The target is an archaeal ribonuclease P protein component 2, a subunit of the enzyme that trims the 5′ ends of transfer RNA precursors. The binder is a nanobody, numbered sequentially along its chain rather than by an antibody scheme. Every structure and binding effect described here is computed, and none is measured.

Target sequence: MKPTKRFKQRYVSFVLSLDGAPPATGEAKSAIHEHFLSFFGESGVSSLAFKLIKYNEKDGKGIVRCERSRVDETIFCMACLNDWRGKKARMESISTSGTIRRVQ

Starting nanobody: QVQLVESGGGLVQPGRSLRLSCAASGYTISSSAMAWYRQAPGKQRELVASIASNGDTMYADSVKGRFTISRDNGKNTVYLQMNSLKPEDTAVYYCNVGSRNYWGQGTQVTVSS

The predicted pose of the binder on its target:
């Protein structure tokens, strides 16, 4: 068991849909990165320590990483995704954790 | 064109309550997430509370149990009920409609004895 007292990161699991369906991985990456970049800007995304960790195109579920103190803003950013390239978009957080195993 | 107008701020003693309102025009709030942010003098703006289009809410740890975000879609308005106010809640409060570019002018909340 690894000690957790030095974690500066959080993992947020999510579900993503475009036009009501889980998008393919390429579209998911583009939609998420473009949205987070638009919301936070380049320096904001960097300070967030943002990274897409996993994405499953069968069900639209995935995991992003962010800085521990920025989880609330990450979740709000997800909730603000309404549209991507003319498609209706939704990105909803499911859970948060200090480890990938617990956020699944 | 989106406009957001915050109101309901004021000077209150610690332990008292205020209710903030954010009236939106040029935008329908029922289809989007809404949030309250605050900015104290010399500090960066911080997220206080948010409400998703499905009604799910989220709160900063510093305000959990004291603040409640809600929405009235019929009035196109978001509210922040602030109970048990503390001096550290002193700030200008802003609502946001899911974009860094759509902010109101803010409403001042001052909690002081």
């Amino acid at each position: 068991m690894k000690p957790t007292k030095r974690f500066k990161q959080r993992y947020v699991s999510f579900v993503l849909s475009l036009d009501g369906a889980p998008p393919a991985t390429g579209e998911a990456k583009s939609a998420i990165h473009e949205h987070f970049l638009s919301f936070f800007g380049e320096s904001g995304v960097s300070s967030l320590a943002f990274k897409l960790i996993k994405y499953n195109e069968k069900d639209g579920k995935g995991i992003v990483r962010c800085e521990r103190s920025r989880v609330d803003e990450t979740i709000f950013c997800m909730a603000c995704l309404n549209d991507w390239r003319g498609k209706k978009a939704r990105m909803e957080s499911i859970s948060t954790s200090g480890t990938i195993r617990r956020v699944q | 064109q989106v406009q957001l107008v915050e109101s309901g701020g004021g000077l209150v003693q610690p332990g008292r309550s205020l209710r903030l309102s954010c009236a939106a025009s040029g935008y329908t709030i029922s289809s989007s997430a809404m949030a309250w942010y605050r900015q104290a003098p010399g500090k960066q703006r911080e997220l206080v509370a948010s409400i998703a289009s499905n009604g799910d809410t989220m709160y900063a740890d510093s305000v959990k149990g004291r603040f409640t975000i809600s929405r009235d879609n019929g009035k196109n308005t978001v509210y922040l009920q602030m109970n048990s106010l503390k001096p550290e809640d002193t700030a200008v409060y802003y609502c946001n409609v899911g974009s860094r570019n759509y902010w109101g002018q803010g409403t001042q909340v001052t909690v002081s004895s």

The site is a helical face of the target bearing Asp72, Glu73, Ile75, Phe76, Ala79 and Cys80, bordered by a loop and a strand. The nanobody surrounds the target's Phe76 with Ala33 and Ala35 of CDR1, Ser50 of CDR2, and the framework residues Tyr37 and Leu47. Its Met58 lies against the target's Asp72 and Ile75, while its Arg100 reaches the target's Phe39 and Phe40. This design begins as the current lead, against which each mutant is judged.

Changing serine 31 to leucine and serine 32 to aspartate gives a mutant that is expected to be a much weaker binder. Both CDR1 serines only graze the target's Asn82, and the mutant has no reliable placement on the target. A greasy group and a charge may sit poorly at this polar edge, though such faint contacts explain little.

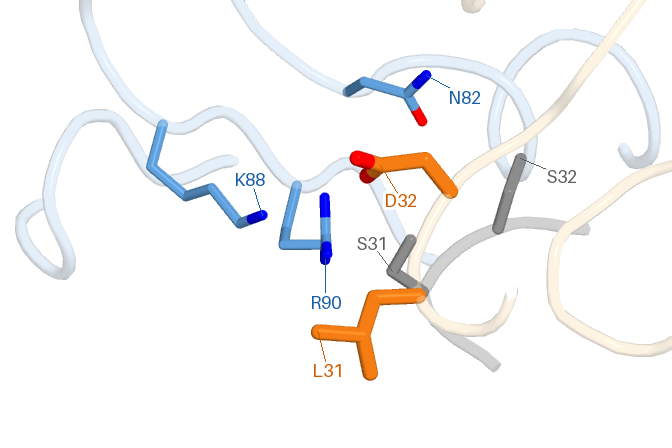
Serine 31 to leucine and serine 32 to aspartate near the target's Asn82, Lys88 and Arg90, with old side chains gray, new ones orange and target residues blue. Here and below, any dashes link polar atoms that lie close in one sampled model; the text follows the consensus of the predictions, so the two can differ.

With asparagine 54 to serine and arginine 100 to lysine, the modelled interaction gets much weaker. Asn54, in CDR2, brushes the target's Glu92. Arg100, in CDR3, rests on the target's Phe39 and Phe40 and hydrogen-bonds to the Phe39 backbone. Lysine keeps the charge but lacks arginine's flat guanidinium group. No convincing complex emerges, and either change could be responsible.

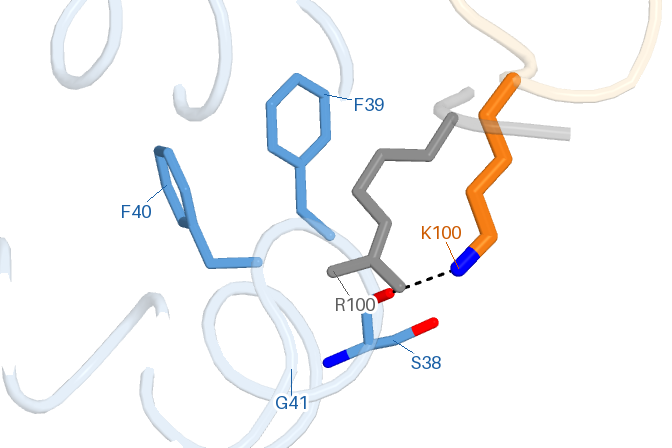
Arginine 100 to lysine beside the target's Ser38, Phe39, Phe40 and Gly41.

The mutant combining serine 31 to tyrosine with asparagine 54 to aspartate is also expected to bind far more weakly. The original residues barely reach the target's Asn82 and Glu92, respectively, and the mutant finds no dependable orientation. Aspartate could be repelled by Glu92, and the tyrosine ring may be hard to accommodate.

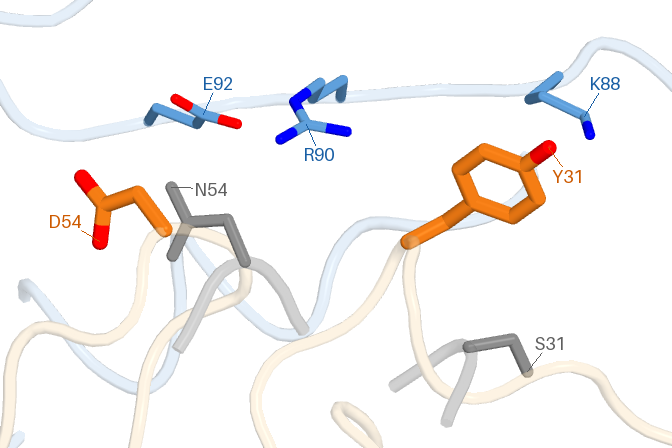
Serine 31 to tyrosine and asparagine 54 to aspartate with the target's Lys88, Arg90 and Glu92.

Tyrosine 59 to isoleucine, together with glycine 98 to aspartate, leaves the modelled interaction about the same. Gly98 of CDR3 skims the target's Phe39, Phe76 and Cys80, whereas Asp98 hydrogen-bonds to its Asn82. The nanobody shifts, however: CDR2 position 59 loses its light touch on the target's Asp72, and Arg100 leaves the target's Phe40. Gain and losses appear to cancel, and the starting design remains the current lead.

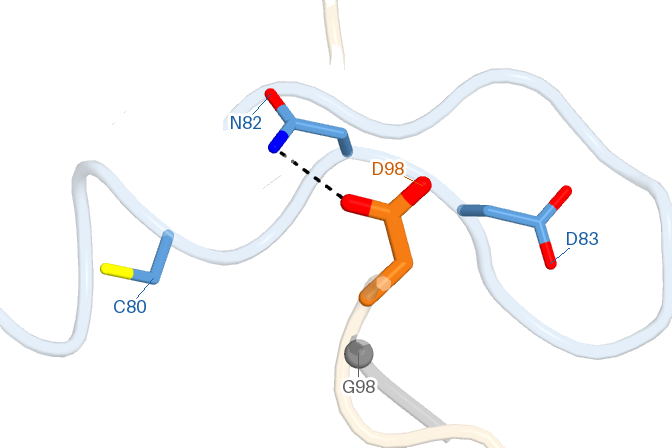
Glycine 98 to aspartate near the target's Cys80, Asn82 and Asp83, with the old binder laid onto the new pose.

When alanine 35 goes to methionine and serine 50 to leucine, the modelled interaction becomes far weaker. Both small residues press directly on the target's Phe76, and the enlarged pair yields no credible complex. Hydrophobic side chains generally suit an aromatic ring, but these probably fill the space that the ring itself needs.

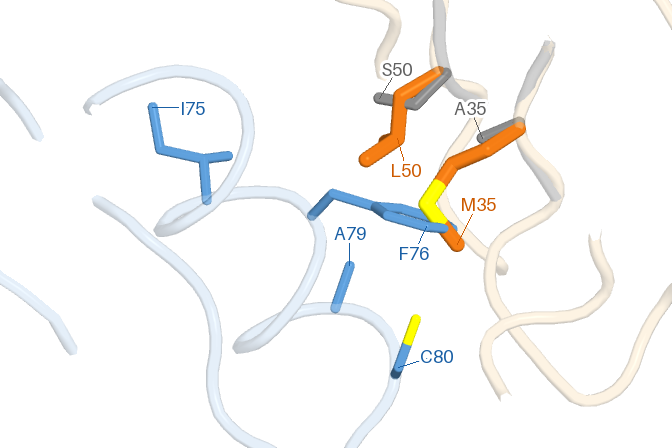
Alanine 35 to methionine and serine 50 to leucine, overlaid on the earlier pose by the target's Ile75, Phe76, Ala79 and Cys80.

Methionine 58 to threonine with arginine 100 to lysine produces what is expected to be a much stronger binder. Thr58 keeps methionine's contacts with the target's Asp72 and Ile75, and its compact, partly polar side chain plausibly suits a spot between an acid and a hydrocarbon. Lys100 makes no lasting contact, while the binder's Ser99 now settles against the target's Cys80. The arginine's contacts thus seem dispensable here, although neither change is tested alone. This mutant becomes the current lead.

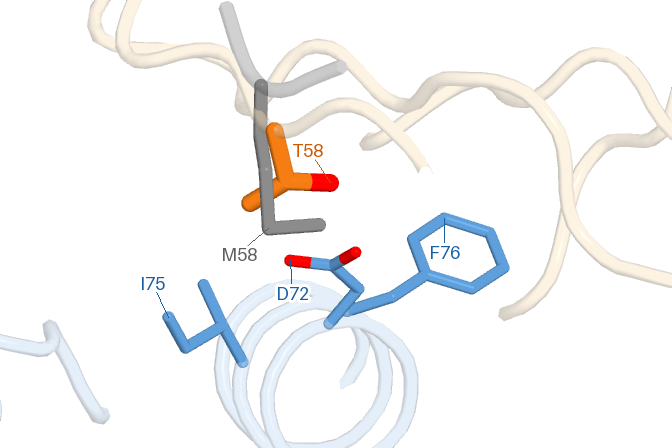
Methionine 58 to threonine beside the target's Asp72, Ile75 and Phe76.

A much weaker binder is predicted from alanine 35 to leucine plus glycine 98 to tyrosine. Ala35 touches the target's Phe76, and Gly98 lies just within reach of that ring and of the target's Phe39 and Cys80. The mutant cannot be placed with confidence, perhaps because both changes crowd the middle of the interface.

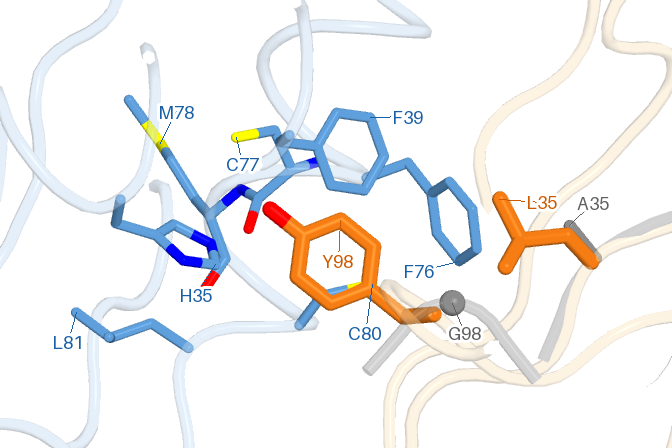
Alanine 35 to leucine and glycine 98 to tyrosine, overlaid on the earlier pose among the target's His35, Phe39, Phe76, Cys80 and neighbours.

The modelled interaction gets far weaker with threonine 58 to lysine and serine 99 to alanine. Thr58 sits on the target's Asp72 and Ile75, and Ser99 on its Cys80. Lysine might in principle pair with Asp72, but no settled binding mode appears. Its length, or the loss of the serine hydroxyl, may be the obstacle.

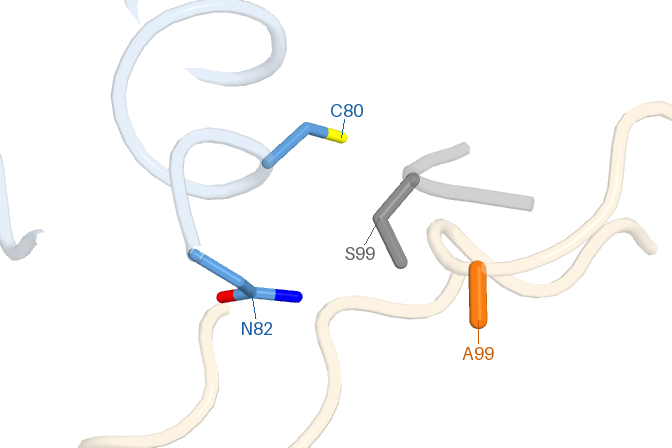
Serine 99 to alanine, overlaid on the earlier pose near the target's Cys80 and Asn82.

Serine 31 to arginine and serine 99 to leucine likewise make for a much weaker predicted binder. The serines lie by the target's Asn82 and Cys80, respectively, and their larger replacements leave the nanobody's position uncertain. Leucine could complement cysteine, but it offers no hydrogen bond to the nearby Asn82, and the arginine may contribute to the loss as well.

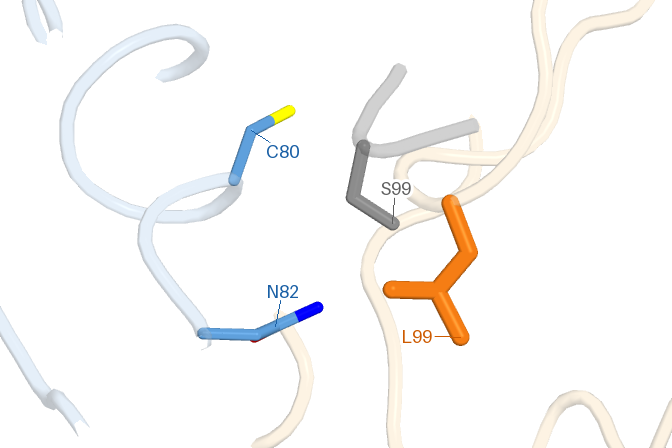
Serine 99 to leucine, overlaid on the earlier pose near the target's Cys80 and Asn82.

After serine 50 to leucine and glycine 98 to serine, the modelled interaction is much weaker. Ser50 meets the target's Phe76 on one side, Gly98 grazes it too, and the mutant lacks a trustworthy fit. This second loss involving Leu50 suggests limited room beside the ring, although giving up glycine's backbone flexibility may also matter.

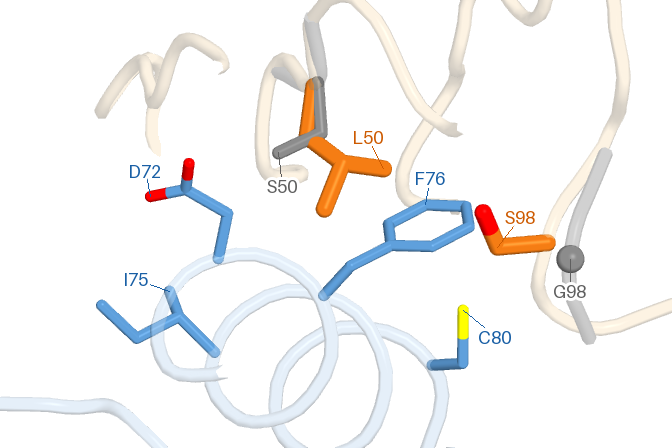
Serine 50 to leucine and glycine 98 to serine, overlaid on the earlier pose by the target's Asp72, Ile75, Phe76 and Cys80.

Threonine 58 to tyrosine, paired with tyrosine 59 to glutamate, is expected to give a far weaker binder. Thr58 contacts the target's Asp72 and Ile75, while Tyr59 only just reaches Asp72. No well-defined complex remains. The new ring may be too bulky, and the glutamate brings negative charge toward an acidic part of the helix.

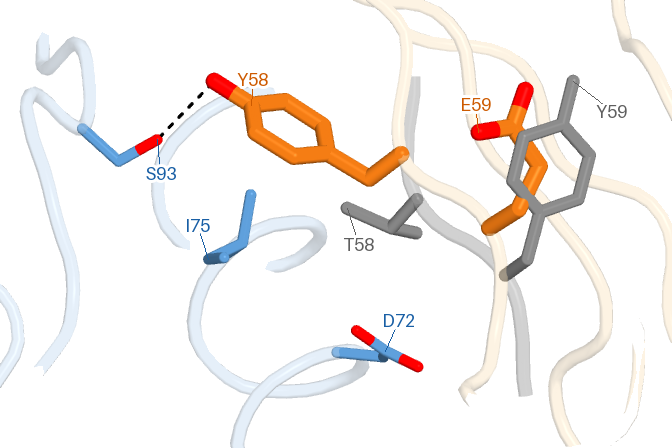
Threonine 58 to tyrosine and tyrosine 59 to glutamate with the target's Asp72, Ile75 and Ser93.

With aspartate 56 to asparagine and serine 99 to aspartate, the modelled interaction gets stronger. Asp99 retains the contact with the target's Cys80 and also lies against its Asn82, forming a hydrogen bond; a carboxylate is a natural acceptor for an asparagine amide. In CDR2, Asp56 has no steady partner, whereas Asn56 brushes the target's Ser93. The new bond is the more visible gain, but removing a charge at 56 may help too. Both changes pass into the current lead.

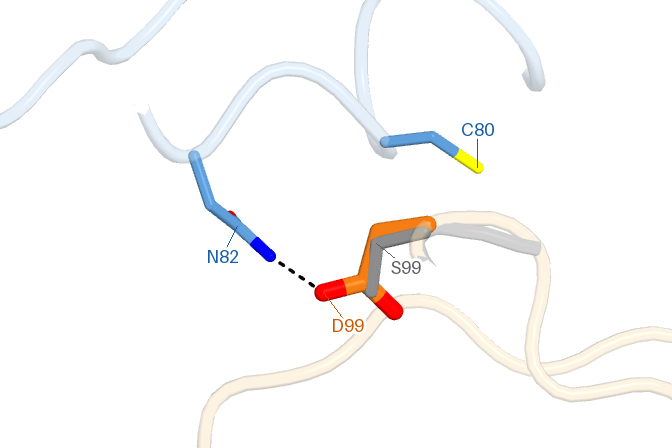
Serine 99 to aspartate beside the target's Cys80 and Asn82.

The mutant carrying alanine 33 to asparagine and asparagine 54 to threonine is expected to be a much weaker binder. Ala33 nestles among the target's Phe76, Ala79 and Cys80, while Asn54 is marginal to its Glu92. The mutant has no reliable docking position. A larger, polar amide would probably struggle for both space and hydrogen-bond partners in that nonpolar recess.

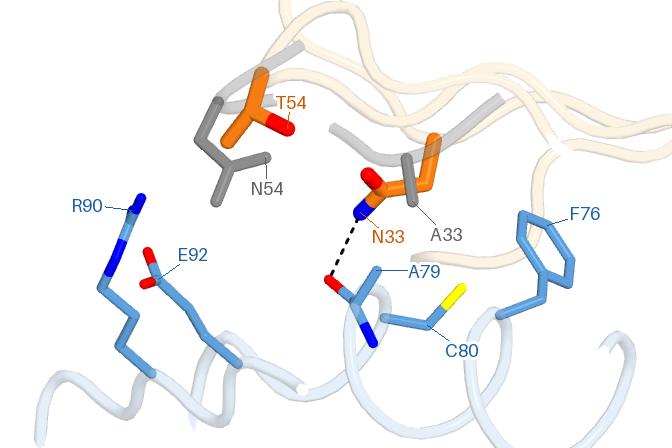
Alanine 33 to asparagine and asparagine 54 to threonine with the target's Phe76, Ala79, Cys80, Arg90 and Glu92.

Alanine 35 to threonine with tyrosine 59 to histidine makes the modelled interaction far weaker. Ala35 supports the target's Phe76, Tyr59 skims its Asp72, and the mutant's placement is unresolved. Even threonine's modest branch may be too much beside the ring, though the histidine cannot be excluded as a cause.

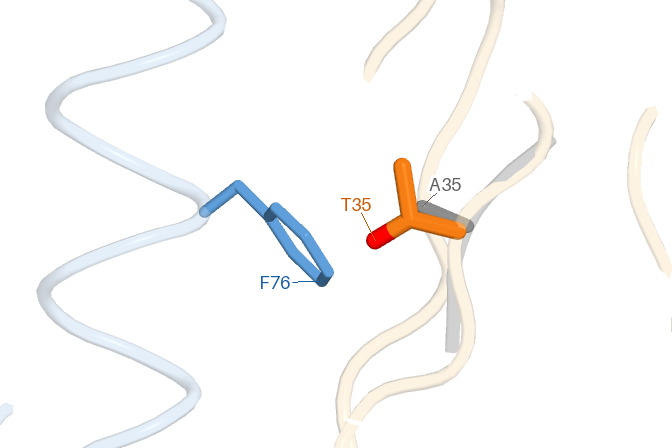
Alanine 35 to threonine, overlaid on the earlier pose against the target's Phe76.

A far weaker modelled interaction follows from serine 50 to threonine and aspartate 99 to leucine. Here the nanobody moves: Thr50 lies on the target's Phe39 and Cys80 instead of Phe76, and Leu99 keeps none of aspartate's contacts with Cys80 and Asn82. The binder's Ala33 also loses the target's Cys80, and its Thr58 leaves Asp72 and Ile75. An extra methyl at the centre, a missing polar anchor, or both may upset the alignment.

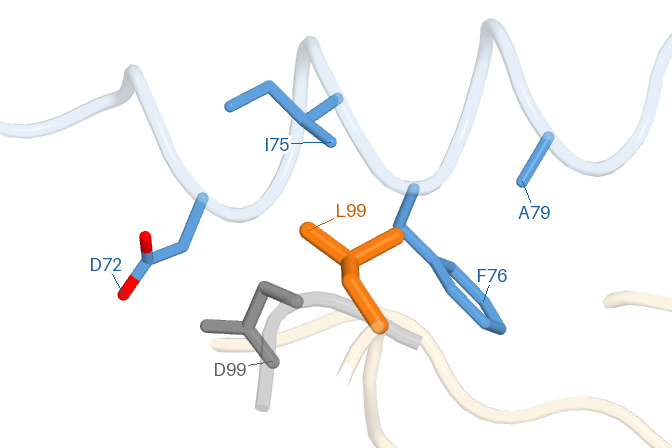
Aspartate 99 to leucine with the target's Asp72, Ile75, Phe76 and Ala79, the old binder laid onto the new pose.

Alanine 35 to glycine and asparagine 54 to alanine together are expected to weaken binding greatly. The changes remove the methyl that meets the target's Phe76 and the amide that grazes its Glu92, and no convincing arrangement is found. Mutants with smaller and larger residues at 35 both fare badly, suggesting that alanine is a close fit, although each carries a second change.

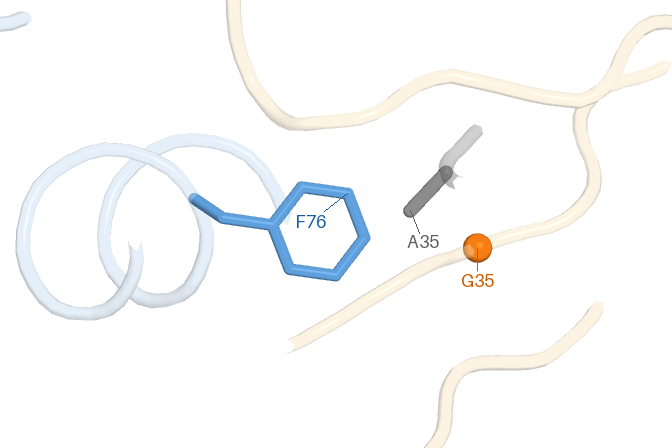
Alanine 35 to glycine next to the target's Phe76.

The modelled interaction gets weaker with glycine 55 to aspartate and aspartate 99 to serine. Neither residue at CDR2 position 55 holds a contact with the target. Ser99 still touches the target's Cys80 and hydrogen-bonds to its Asn82, but loses aspartate's packing against Asn82. That smaller footprint may account for the decline, as might strain from replacing a loop glycine.

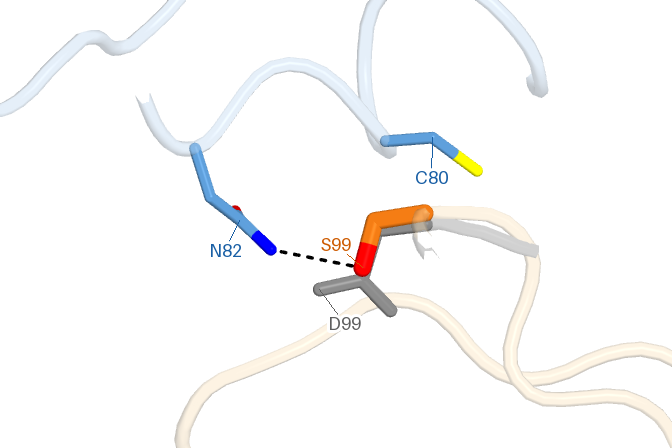
Aspartate 99 to serine beside the target's Cys80 and Asn82.

Methionine 34 to leucine and asparagine 54 to tyrosine yield a mutant expected to be a stronger binder. CDR1 position 34 only grazes the target's Phe76, before and after. Tyr54, however, turns a faint contact with the target's Glu92 into packing against Arg90 and Glu92, plus a hydrogen bond to the Met91 backbone. Its ring can rest along those long side chains, a reach that serine, aspartate, threonine and alanine lack. The contacts point to tyrosine, without isolating it from the leucine, and both join the current lead.

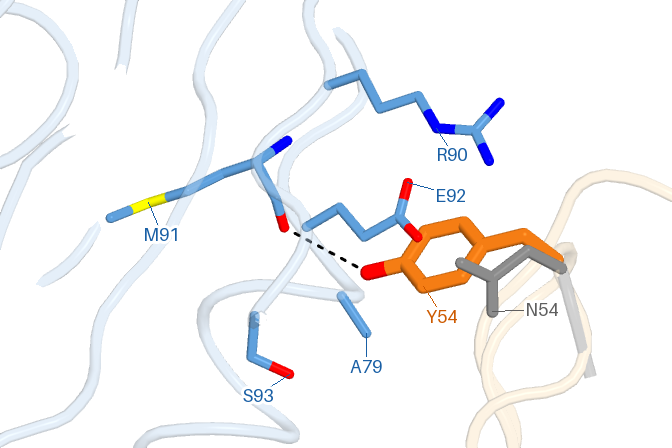
Asparagine 54 to tyrosine with the target's Ala79, Arg90, Met91, Glu92 and Ser93.

Glycine 98 to isoleucine, combined with aspartate 99 to serine, leaves the modelled interaction much weaker. Gly98 passes close to the target's Phe76 and Cys80, Asp99 engages its Cys80 and Asn82, and the mutant has no assured position. Since earlier designs dock with Ser99, the branched isoleucine is the likelier source of disruption.

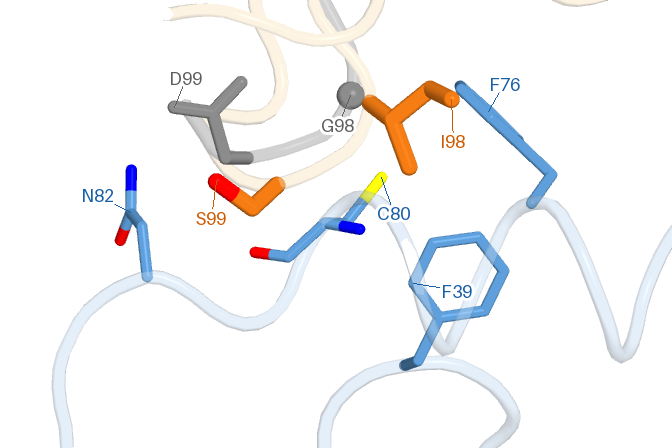
Glycine 98 to isoleucine and aspartate 99 to serine, overlaid on the earlier pose by the target's Phe39, Phe76, Cys80 and Asn82.

The best design overall carries methionine 34 to leucine, asparagine 54 to tyrosine, aspartate 56 to asparagine, methionine 58 to threonine, serine 99 to aspartate and arginine 100 to lysine. Its interface is confidently modelled, and it is expected to be a much stronger binder than the starting nanobody.

Final nanobody: QVQLVESGGGLVQPGRSLRLSCAASGYTISSSALAWYRQAPGKQRELVASIASYGNTTYADSVKGRFTISRDNGKNTVYLQMNSLKPEDTAVYYCNVGDKNYWGQGTQVTVSS

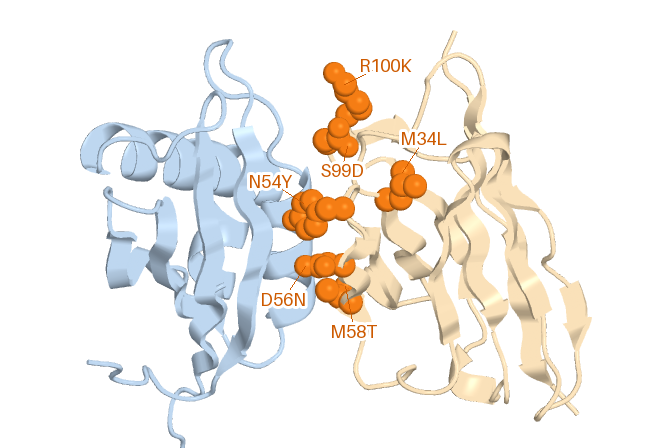
The final complex, with the target pale blue, the binder pale orange and side chains that differ from the start as orange spheres.

The predictions favor a binder that leaves room for the target's Phe76. Small residues, Ala33, Ala35 and Ser50, line the pocket for that ring, with Tyr37 and Leu47 completing it. Around this centre, they favor a compact threonine at 58 against the target's Asp72 and Ile75, a short hydrogen-bond acceptor such as aspartate at 99 facing its Cys80 and Asn82, and a tyrosine at 54 reaching its Arg90–Glu92 strand. Contact with the target's Phe39 and Phe40 appears optional.

Because the changes come in pairs, the cautions are inferences. The predictions disfavor enlarging binder positions 31, 33, 35 or 50, trimming 35 to glycine, placing long or bulky residues at 58, and making 99 nonpolar. Glycine is the safest choice at 98, where only the aspartate mutant holds its ground. The predicted gains come from keeping the snug centre intact and fitting side chains to its rim.